# Varying an antibody Fv against SdhE

The target is the FAD assembly factor SdhE from Gammaproteobacteria, modelled with this sequence: MRELDRLLERWLEQGWRASPTDEREAFLRLLDSEDDRLWKWFLGHERSDDPQVDALVQRIRSLPH

The starting binder is an antibody Fv, made of a VH and a VL chain: VH: QVQLVQSGAEVKKPGASVKVSCKASGYTSTLVQINWMRQAPGQGLEWMGWIFFGIGVTKYADKFQGRVTFTLDTSISTAYMELSRLRSDDTAVYYCARRVIGSPPYFAYWGQGTLVTVSS VL: DVVMTQSPLSLPVTLGQPASISCRSSQSLLYSKGNNYLHWYLQKPGQSPQLLIYKASNRFSGVPDRFSGSGSGTDFTLKISRVEAEDVGVYYCMQSLESPRTFGQGTKLEIK

The predicted pose of the binder on its target:
Amino acid sequence: MRELDRLLERWLEQGWRASPTDEREAFLRLLDSEDDRLWKWFLGHERSDDPQVDALVQRIRSLPH
Amino acid sequence: QVQLVQSGAEVKKPGASVKVSCKASGYTSTLVQINWMRQAPGQGLEWMGWIFFGIGVTKYADKFQGRVTFTLDTSISTAYMELSRLRSDDTAVYYCARRVIGSPPYFAYWGQGTLVTVSS
Amino acid sequence: DVVMTQSPLSLPVTLGQPASISCRSSQSLLYSKGNNYLHWYLQKPGQSPQLLIYKASNRFSGVPDRFSGSGSGTDFTLKISRVEAEDVGVYYCMQSLESPRTFGQGTKLEIK
């Protein structure tokens, strides 16, 4: 279950500092979410009902390795 | 094994501040979220918010917004909760609990609690 | 805020008899098929809360199999098939689906 860990760590290293305020606020809501929600979103099995969280999830999923 | 060890009991006067520490011994990760709860004497549990150990971002319950501050000292794996402008109804046992992003058990590990007594 | 209502608030039980505690939420805690973000904790006298059941029905590591959780949506039940002396304490349900996280009022289990 370490792929979610790697995605989030990559986001913190590469994306977080450049994030606009609304994306940072979406990240806070993402961190507040239950783990099964996060899993389903990042595996692409479901989309968040919150459009800003959904956009952030898609951006994190697309970060280069 | 993960353990959360909290600082000792405090007695404070109304209007003062208190700072409670929560040291996470053993493994720590940038994905650790420390949650804070309190329990007034003879009463139930109340969630106060969390701090994300990786970069120090926080969320506070609305009831405590403006009076509570969570901080970290990552060099010693310690989270802090500071509550200001104390009132007598802030008398409670304060707990930290660990959540790991991506782990299904929720609040599996709690600190031992810190009694804060607010009296004149 | 999601309101969590427990019943009973006081539960005297004879040793060896079953016990049942109800928790009702003001909104559904079901997210996706079968995932209910409802958790049960026991706070023994003088101790921190300890996790018993997570996501309505999953027994945490080291918790005896006489404890079981059931329910979905807004109605949840914790059952103890045969109460032992070590089960004394206050039981709390807690929801983790929404912010703020909220707890039930607690159910105090005592041996009568």

Numbering runs sequentially along each chain rather than by an antibody scheme. The site on the target is mostly helical. Its nonpolar residues include L4, L8, L12, W16, F27, L28, L31, L38, W39 and F42. Target D32, E34, D35 and D36 form an acidic stretch in and around a short loop, and D5, E9 and E46 add further negative charge.

All structures and binding changes here are computed predictions for each variant, not measurements. Each step makes one or two swaps in the baseline, the best design so far.

## Step 1. VH L31R/Q33V

In CDR-H1, VH L31 rests against target D5 and L8, while VH Q33 hydrogen-bonds to the backbone of target L31. One would expect the L31R/Q33V variant to bind about as tightly as the baseline, which stays in place.

The arginine forms a salt bridge with target D5 but leaves L8, and the valine finds no steady partner. The new charge pair may offset the lost contacts.

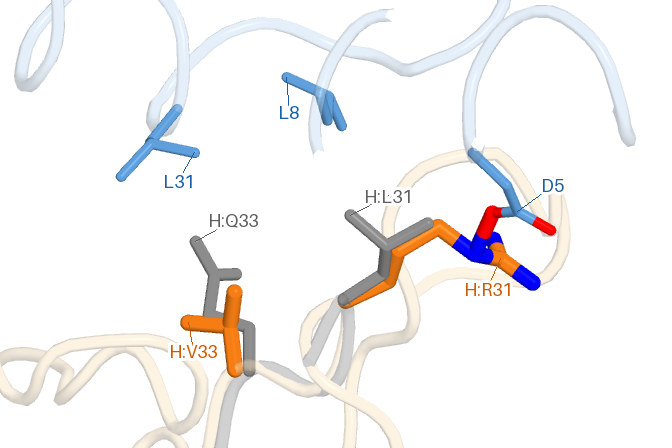
VH L31R/Q33V beside target D5, L8 and L31, with old side chains gray, new ones orange and target residues blue. In every panel, a dashed line is a polar contact in that particular model; the text goes by what most predictions agree on, which may be fewer bonds.

## Step 2. VH W50Y/VL Y37R

VH W50, in CDR-H2, lies against target L31 and D32 and hydrogen-bonds to the latter. VL Y37, in CDR-L1, contacts target E34 and D36. With both swapped, predicted binding roughly holds, and the baseline is unchanged.

The pose shifts. The new tyrosine only grazes target D32, while the arginine forms a salt bridge with E34. Gains and losses may cancel, but their separate effects are unknown.

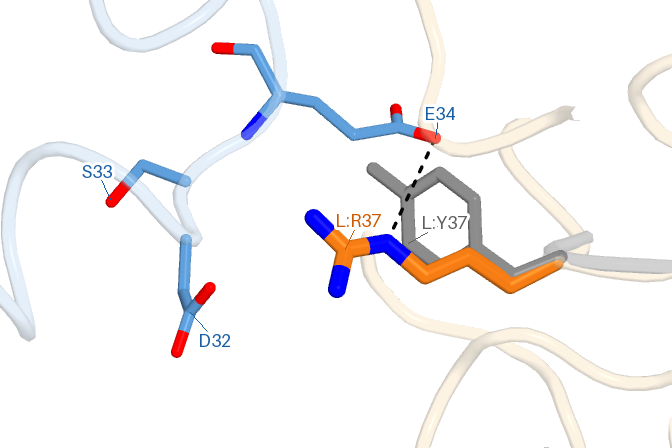
VL Y37R near target D32, S33 and E34, with the old binder laid onto the new pose.

## Step 3. VL R101Q

VL R101, in CDR-L3, holds target D32 through a salt bridge and a hydrogen bond to its backbone. The R101Q swap decreases predicted affinity and is dropped.

The variant cannot be placed reliably on the target, so its contacts are unknown. Glutamine is shorter than arginine and uncharged, which probably suits this acidic stretch less well.

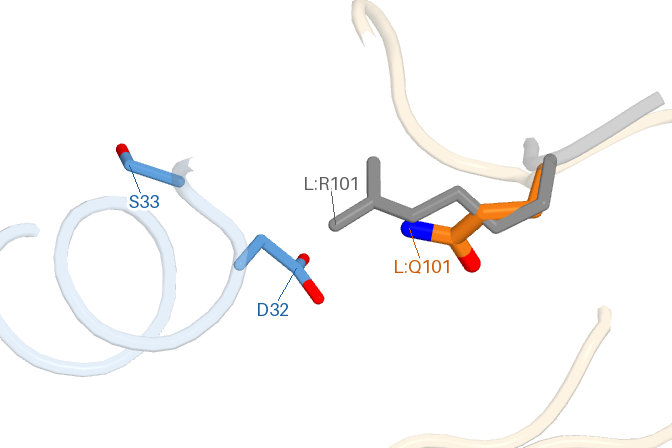
VL R101Q beside target D32 and S33.

## Step 4. VH I55L/S103I

VH I55, in CDR-H2, touches target L12, and the backbone of VH S103, in CDR-H3, hydrogen-bonds to target D35. I55L/S103I is estimated to leave binding about the same, so the baseline stands.

The leucine reaches target W16 and F27 as well as L12, whereas the new isoleucine only brushes D35. Broader nonpolar contact may be balancing the lost hydrogen bond.

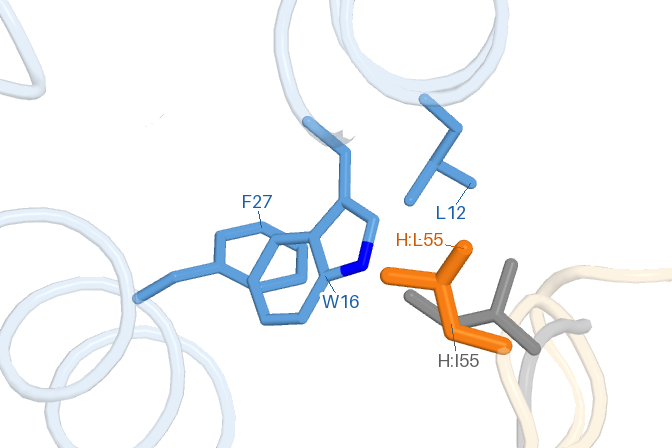
VH I55L with target L12, W16 and F27.

## Step 5. VH R99S/VL S99H

VH R99, in CDR-H3, hydrogen-bonds to the backbone of target L31 and S33 and pairs with D35. VL S99, in CDR-L3, hydrogen-bonds to target D32. One would expect this variant to bind more weakly than the baseline, and it is set aside.

No dependable pose emerges. Serine lacks the reach and charge of arginine, a plausible cause, though the bulkier histidine may also contribute.

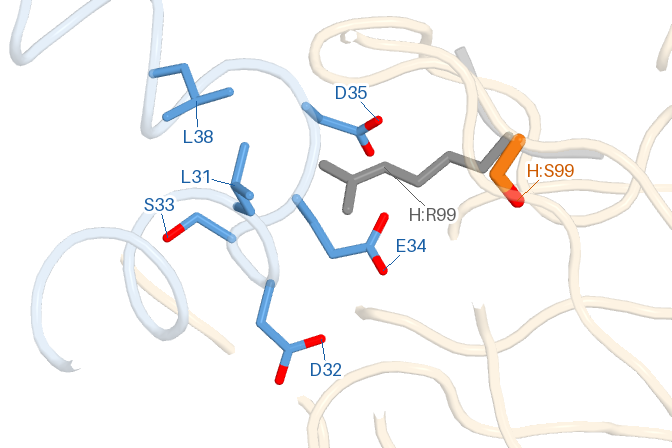
VH R99S with target L31, D32, S33, E34, D35 and L38.

## Step 6. VH T58L

VH T58, in CDR-H2, makes only glancing contact with target L28. The predicted consequence of T58L is that binding stays about level, and the threonine remains.

Leucine likewise just skims target L28, and neighboring VH K59 loses its contact with target D32. The position seems too peripheral for this swap to matter.

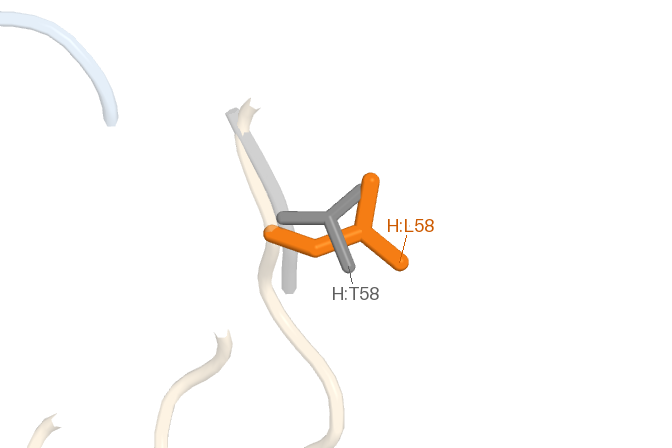
VH T58L, with no target residue near enough to be drawn.

## Step 7. VH V57W/VL S96N

VH V57, in CDR-H2, sits against target W16 and L28, and VL S96, in CDR-L3, hydrogen-bonds to target E34. Together the swaps lower the computed affinity, and neither is kept.

The modelled complex is too uncertain to give contacts. Both swaps enlarge a small residue that already meets the target, so crowding at either position is possible.

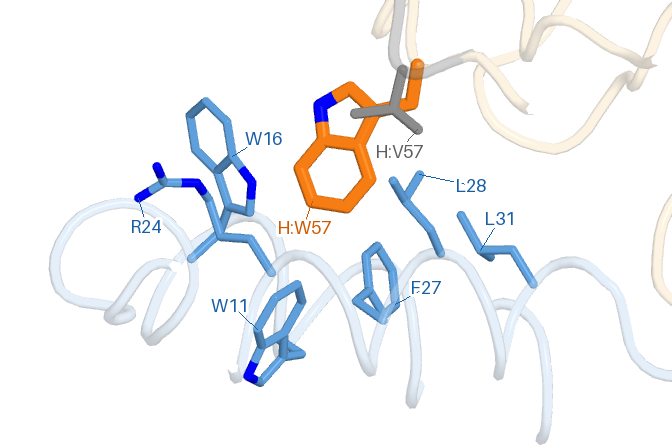
VH V57W among target W11, W16, R24, F27, L28 and L31.

## Step 8. VH F52M/VL S99N

VH F52, in CDR-H2, leans on target L31, while VL S99 hydrogen-bonds to target D32. The pair of swaps is predicted to boost binding, and the variant becomes the baseline.

Both new residues keep their predecessors' partners. Elsewhere, VH I101 meets target L31, VH P104 meets target D35 and VL N35 meets target D36. Target D32 loses its contact with VH K59 and its salt bridge with VL R101. The gain may come from small adjustments across the interface and cannot be assigned to either swap.

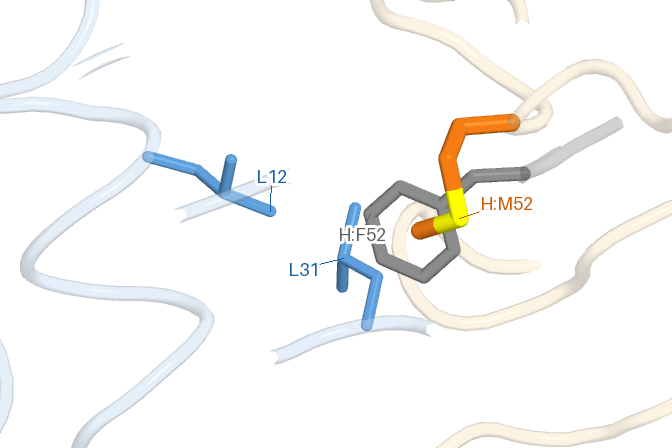
VH F52M beside target L12 and L31.

## Step 9. VH L31D/VL S96T

VH L31 contacts target D5 and L8, and VL S96 hydrogen-bonds to target E34. One would expect this variant to bind far more weakly than the baseline, and it is discarded.

Its placement on the target is unresolved. Aspartate would bring negative charge near target D5 and E9, where arginine appears tolerated in step 1, so repulsion is a reasonable inference. Threonine's extra methyl group could also disturb the bond to target E34.

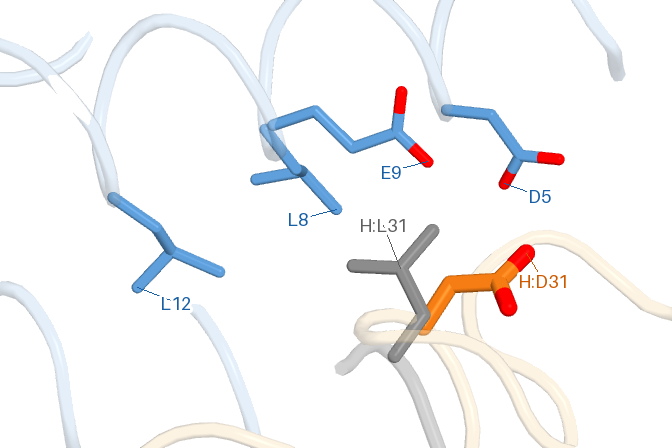
VH L31D with target D5, L8, E9 and L12.

## Step 10. VH G102F

In the current baseline, VH G102 of CDR-H3 lies just within reach of target L4, D35, L38 and W39. With G102F, predicted binding improves, and the swap is carried forward.

The phenylalanine nestles among target L4, D5, L8, L38, W39 and F42, and its backbone hydrogen-bonds to W39. VH Q33 also recovers its bond to the backbone of target L31. The ring probably fills a largely hydrophobic pocket that glycine, with no side chain, leaves empty.

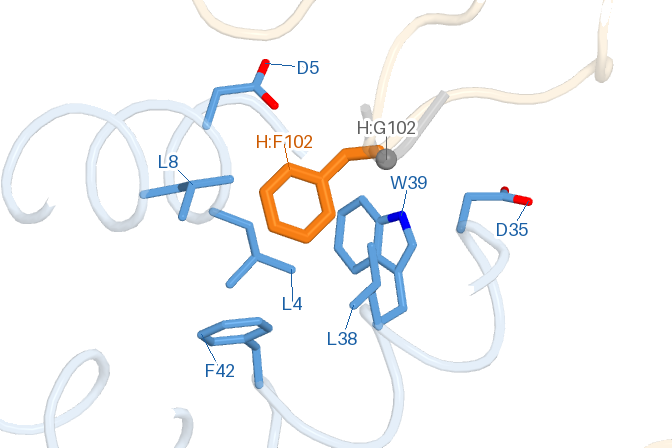
VH G102F among target L4, D5, L8, D35, L38, W39 and F42.

## Step 11. VH F102I

VH F102 spans the pocket from target L4, D5 and L8 to L38, W39 and F42. The F102I swap sharply decreases predicted affinity, so phenylalanine stays.

Isoleucine retains only target L4 and D5, and the backbone bond to W39 disappears. Hydrophobicity alone seems insufficient, since a shorter, branched side chain cannot cover the same surface as a flat ring.

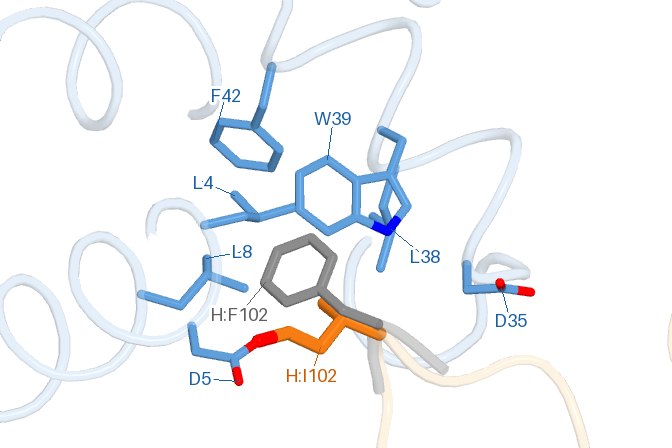
VH F102I among target L4, D5, L8, D35, L38, W39 and F42.

## Step 12. VH P104D

VH P104, in CDR-H3, rests on target D35. P104D is estimated to diminish binding greatly and is not adopted.

The variant has no trustworthy pose. Its carboxylate would probably repel target D35, and removing proline may also loosen the loop that carries VH F102.

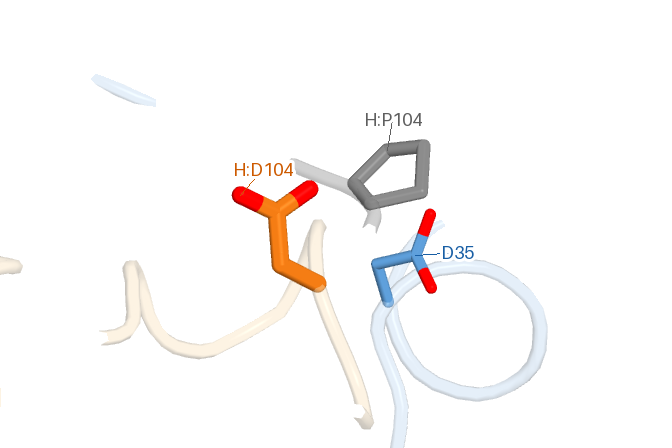
VH P104D near target D35, with the variant laid onto the earlier design's pose.

## Step 13. VH W50Y

VH W50 covers target L31 and D32 and hydrogen-bonds to D32. One would expect the W50Y variant, now with no accompanying swap, to bind much more weakly than the baseline. Tryptophan is retained.

Tyrosine still hydrogen-bonds to target D32 but loses the packing. Although some contacts form elsewhere, VH Q33 and VH R99 lose backbone partners at target L31 and S33, respectively. The larger ring may help seat this region. Its loss has little net effect in step 2, perhaps because the companion swap, the shifted pose or the earlier baseline masks the cost.

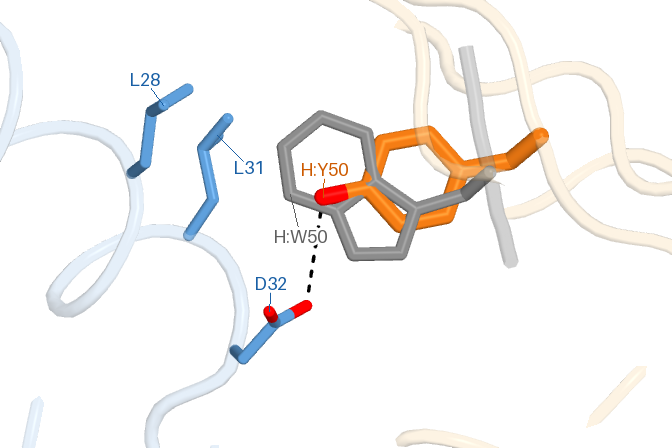
VH W50Y beside target L28, L31 and D32.

## Step 14. VH M52F

VH M52 touches target L31, and M52F restores the starting residue. In the prediction, binding improves, making this the new baseline.

The ring now contacts target L12 and F27 as well as L31, while VH W50 gains target L28 and VH I55 gains target F27. Phenylalanine appears to fill this nonpolar patch more fully. The result hints that the gain in step 8 owes more to VL S99N, although the surrounding design has since changed.

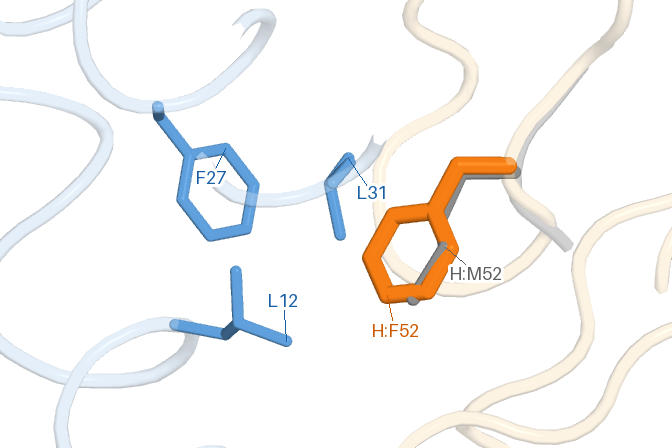
VH M52F with target L12, F27 and L31.

## Step 15. VL Y31T

VL Y31, in CDR-L1, lies along target R37 and E46 and hydrogen-bonds to E46. The Y31T swap reduces modelled affinity, and the baseline stands.

Threonine scarcely reaches target R37, and VL Y37 loses its packing against target D36 and R37. Threonine has a hydroxyl too, but is probably too short to bring it to target E46.

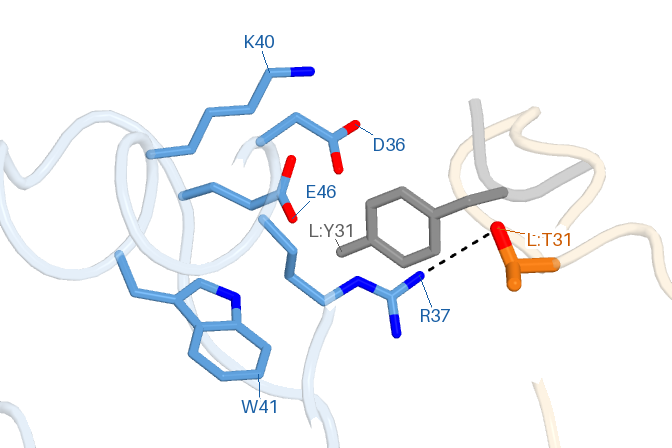
VL Y31T near target D36, R37, K40, W41 and E46.

## Step 16. VH I55T/VL L97F

VH I55 now contacts target L12, W16 and F27, whereas VL L97, in CDR-L3, has no lasting contact with the target. The two swaps are predicted to strengthen binding, and both are kept.

Threonine touches only target W16, and the phenylalanine has no steady target partner. The contacts do not explain the gain, and neither swap is tested alone.

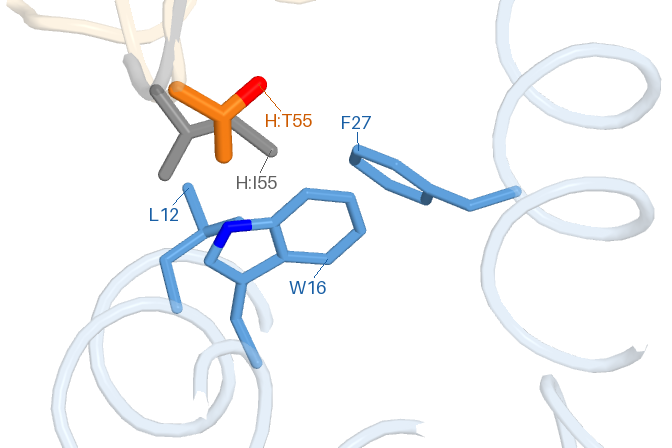
VH I55T beside target L12, W16 and F27.

## What the target wants from a binder

The best design comes from step 16 and is predicted to bind far better than the start. It carries VH I55T/G102F and VL L97F/S99N.

Its sequence is: VH: QVQLVQSGAEVKKPGASVKVSCKASGYTSTLVQINWMRQAPGQGLEWMGWIFFGTGVTKYADKFQGRVTFTLDTSISTAYMELSRLRSDDTAVYYCARRVIFSPPYFAYWGQGTLVTVSS VL: DVVMTQSPLSLPVTLGQPASISCRSSQSLLYSKGNNYLHWYLQKPGQSPQLLIYKASNRFSGVPDRFSGSGSGTDFTLKISRVEAEDVGVYYCMQSFENPRTFGQGTKLEIK

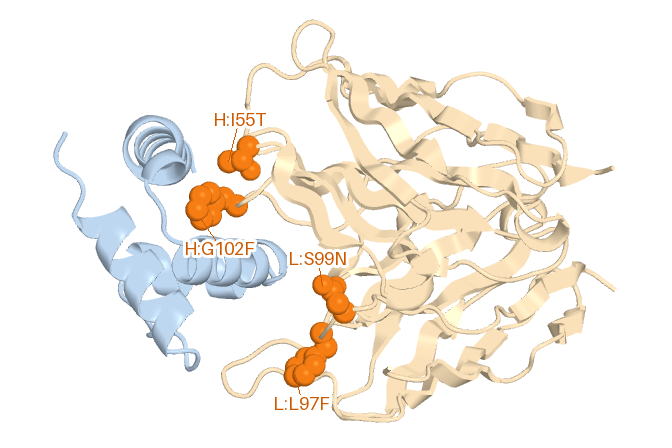
The whole final complex, with the target pale blue, the binder pale orange and side chains that differ from the start as orange spheres.

The predictions favor aromatic side chains on the target's nonpolar surfaces: VH F102 in the pocket lined by target L4, L8, L38, W39 and F42, VH F52 against target L12, F27 and L31, and VH W50 over target L28, L31 and D32. They also favor tyrosine at VL 31, long enough to reach target R37 and E46.

Along the acidic stretch, they favor positive charge and hydrogen-bond donors. VH R99 pairs with target D35, VL R101 and VL N99 bond to target D32, and VL S96 bonds to target E34. Of these, only VL R101 is tested on its own.

The predictions argue against shrinking those aromatics, removing the arginines, or placing acidic residues at VH 104 and possibly VH 31, where they would face the target's own carboxylates. Extra bulk at VH 57 and VL 96 also looks risky, though that evidence comes only from paired swaps.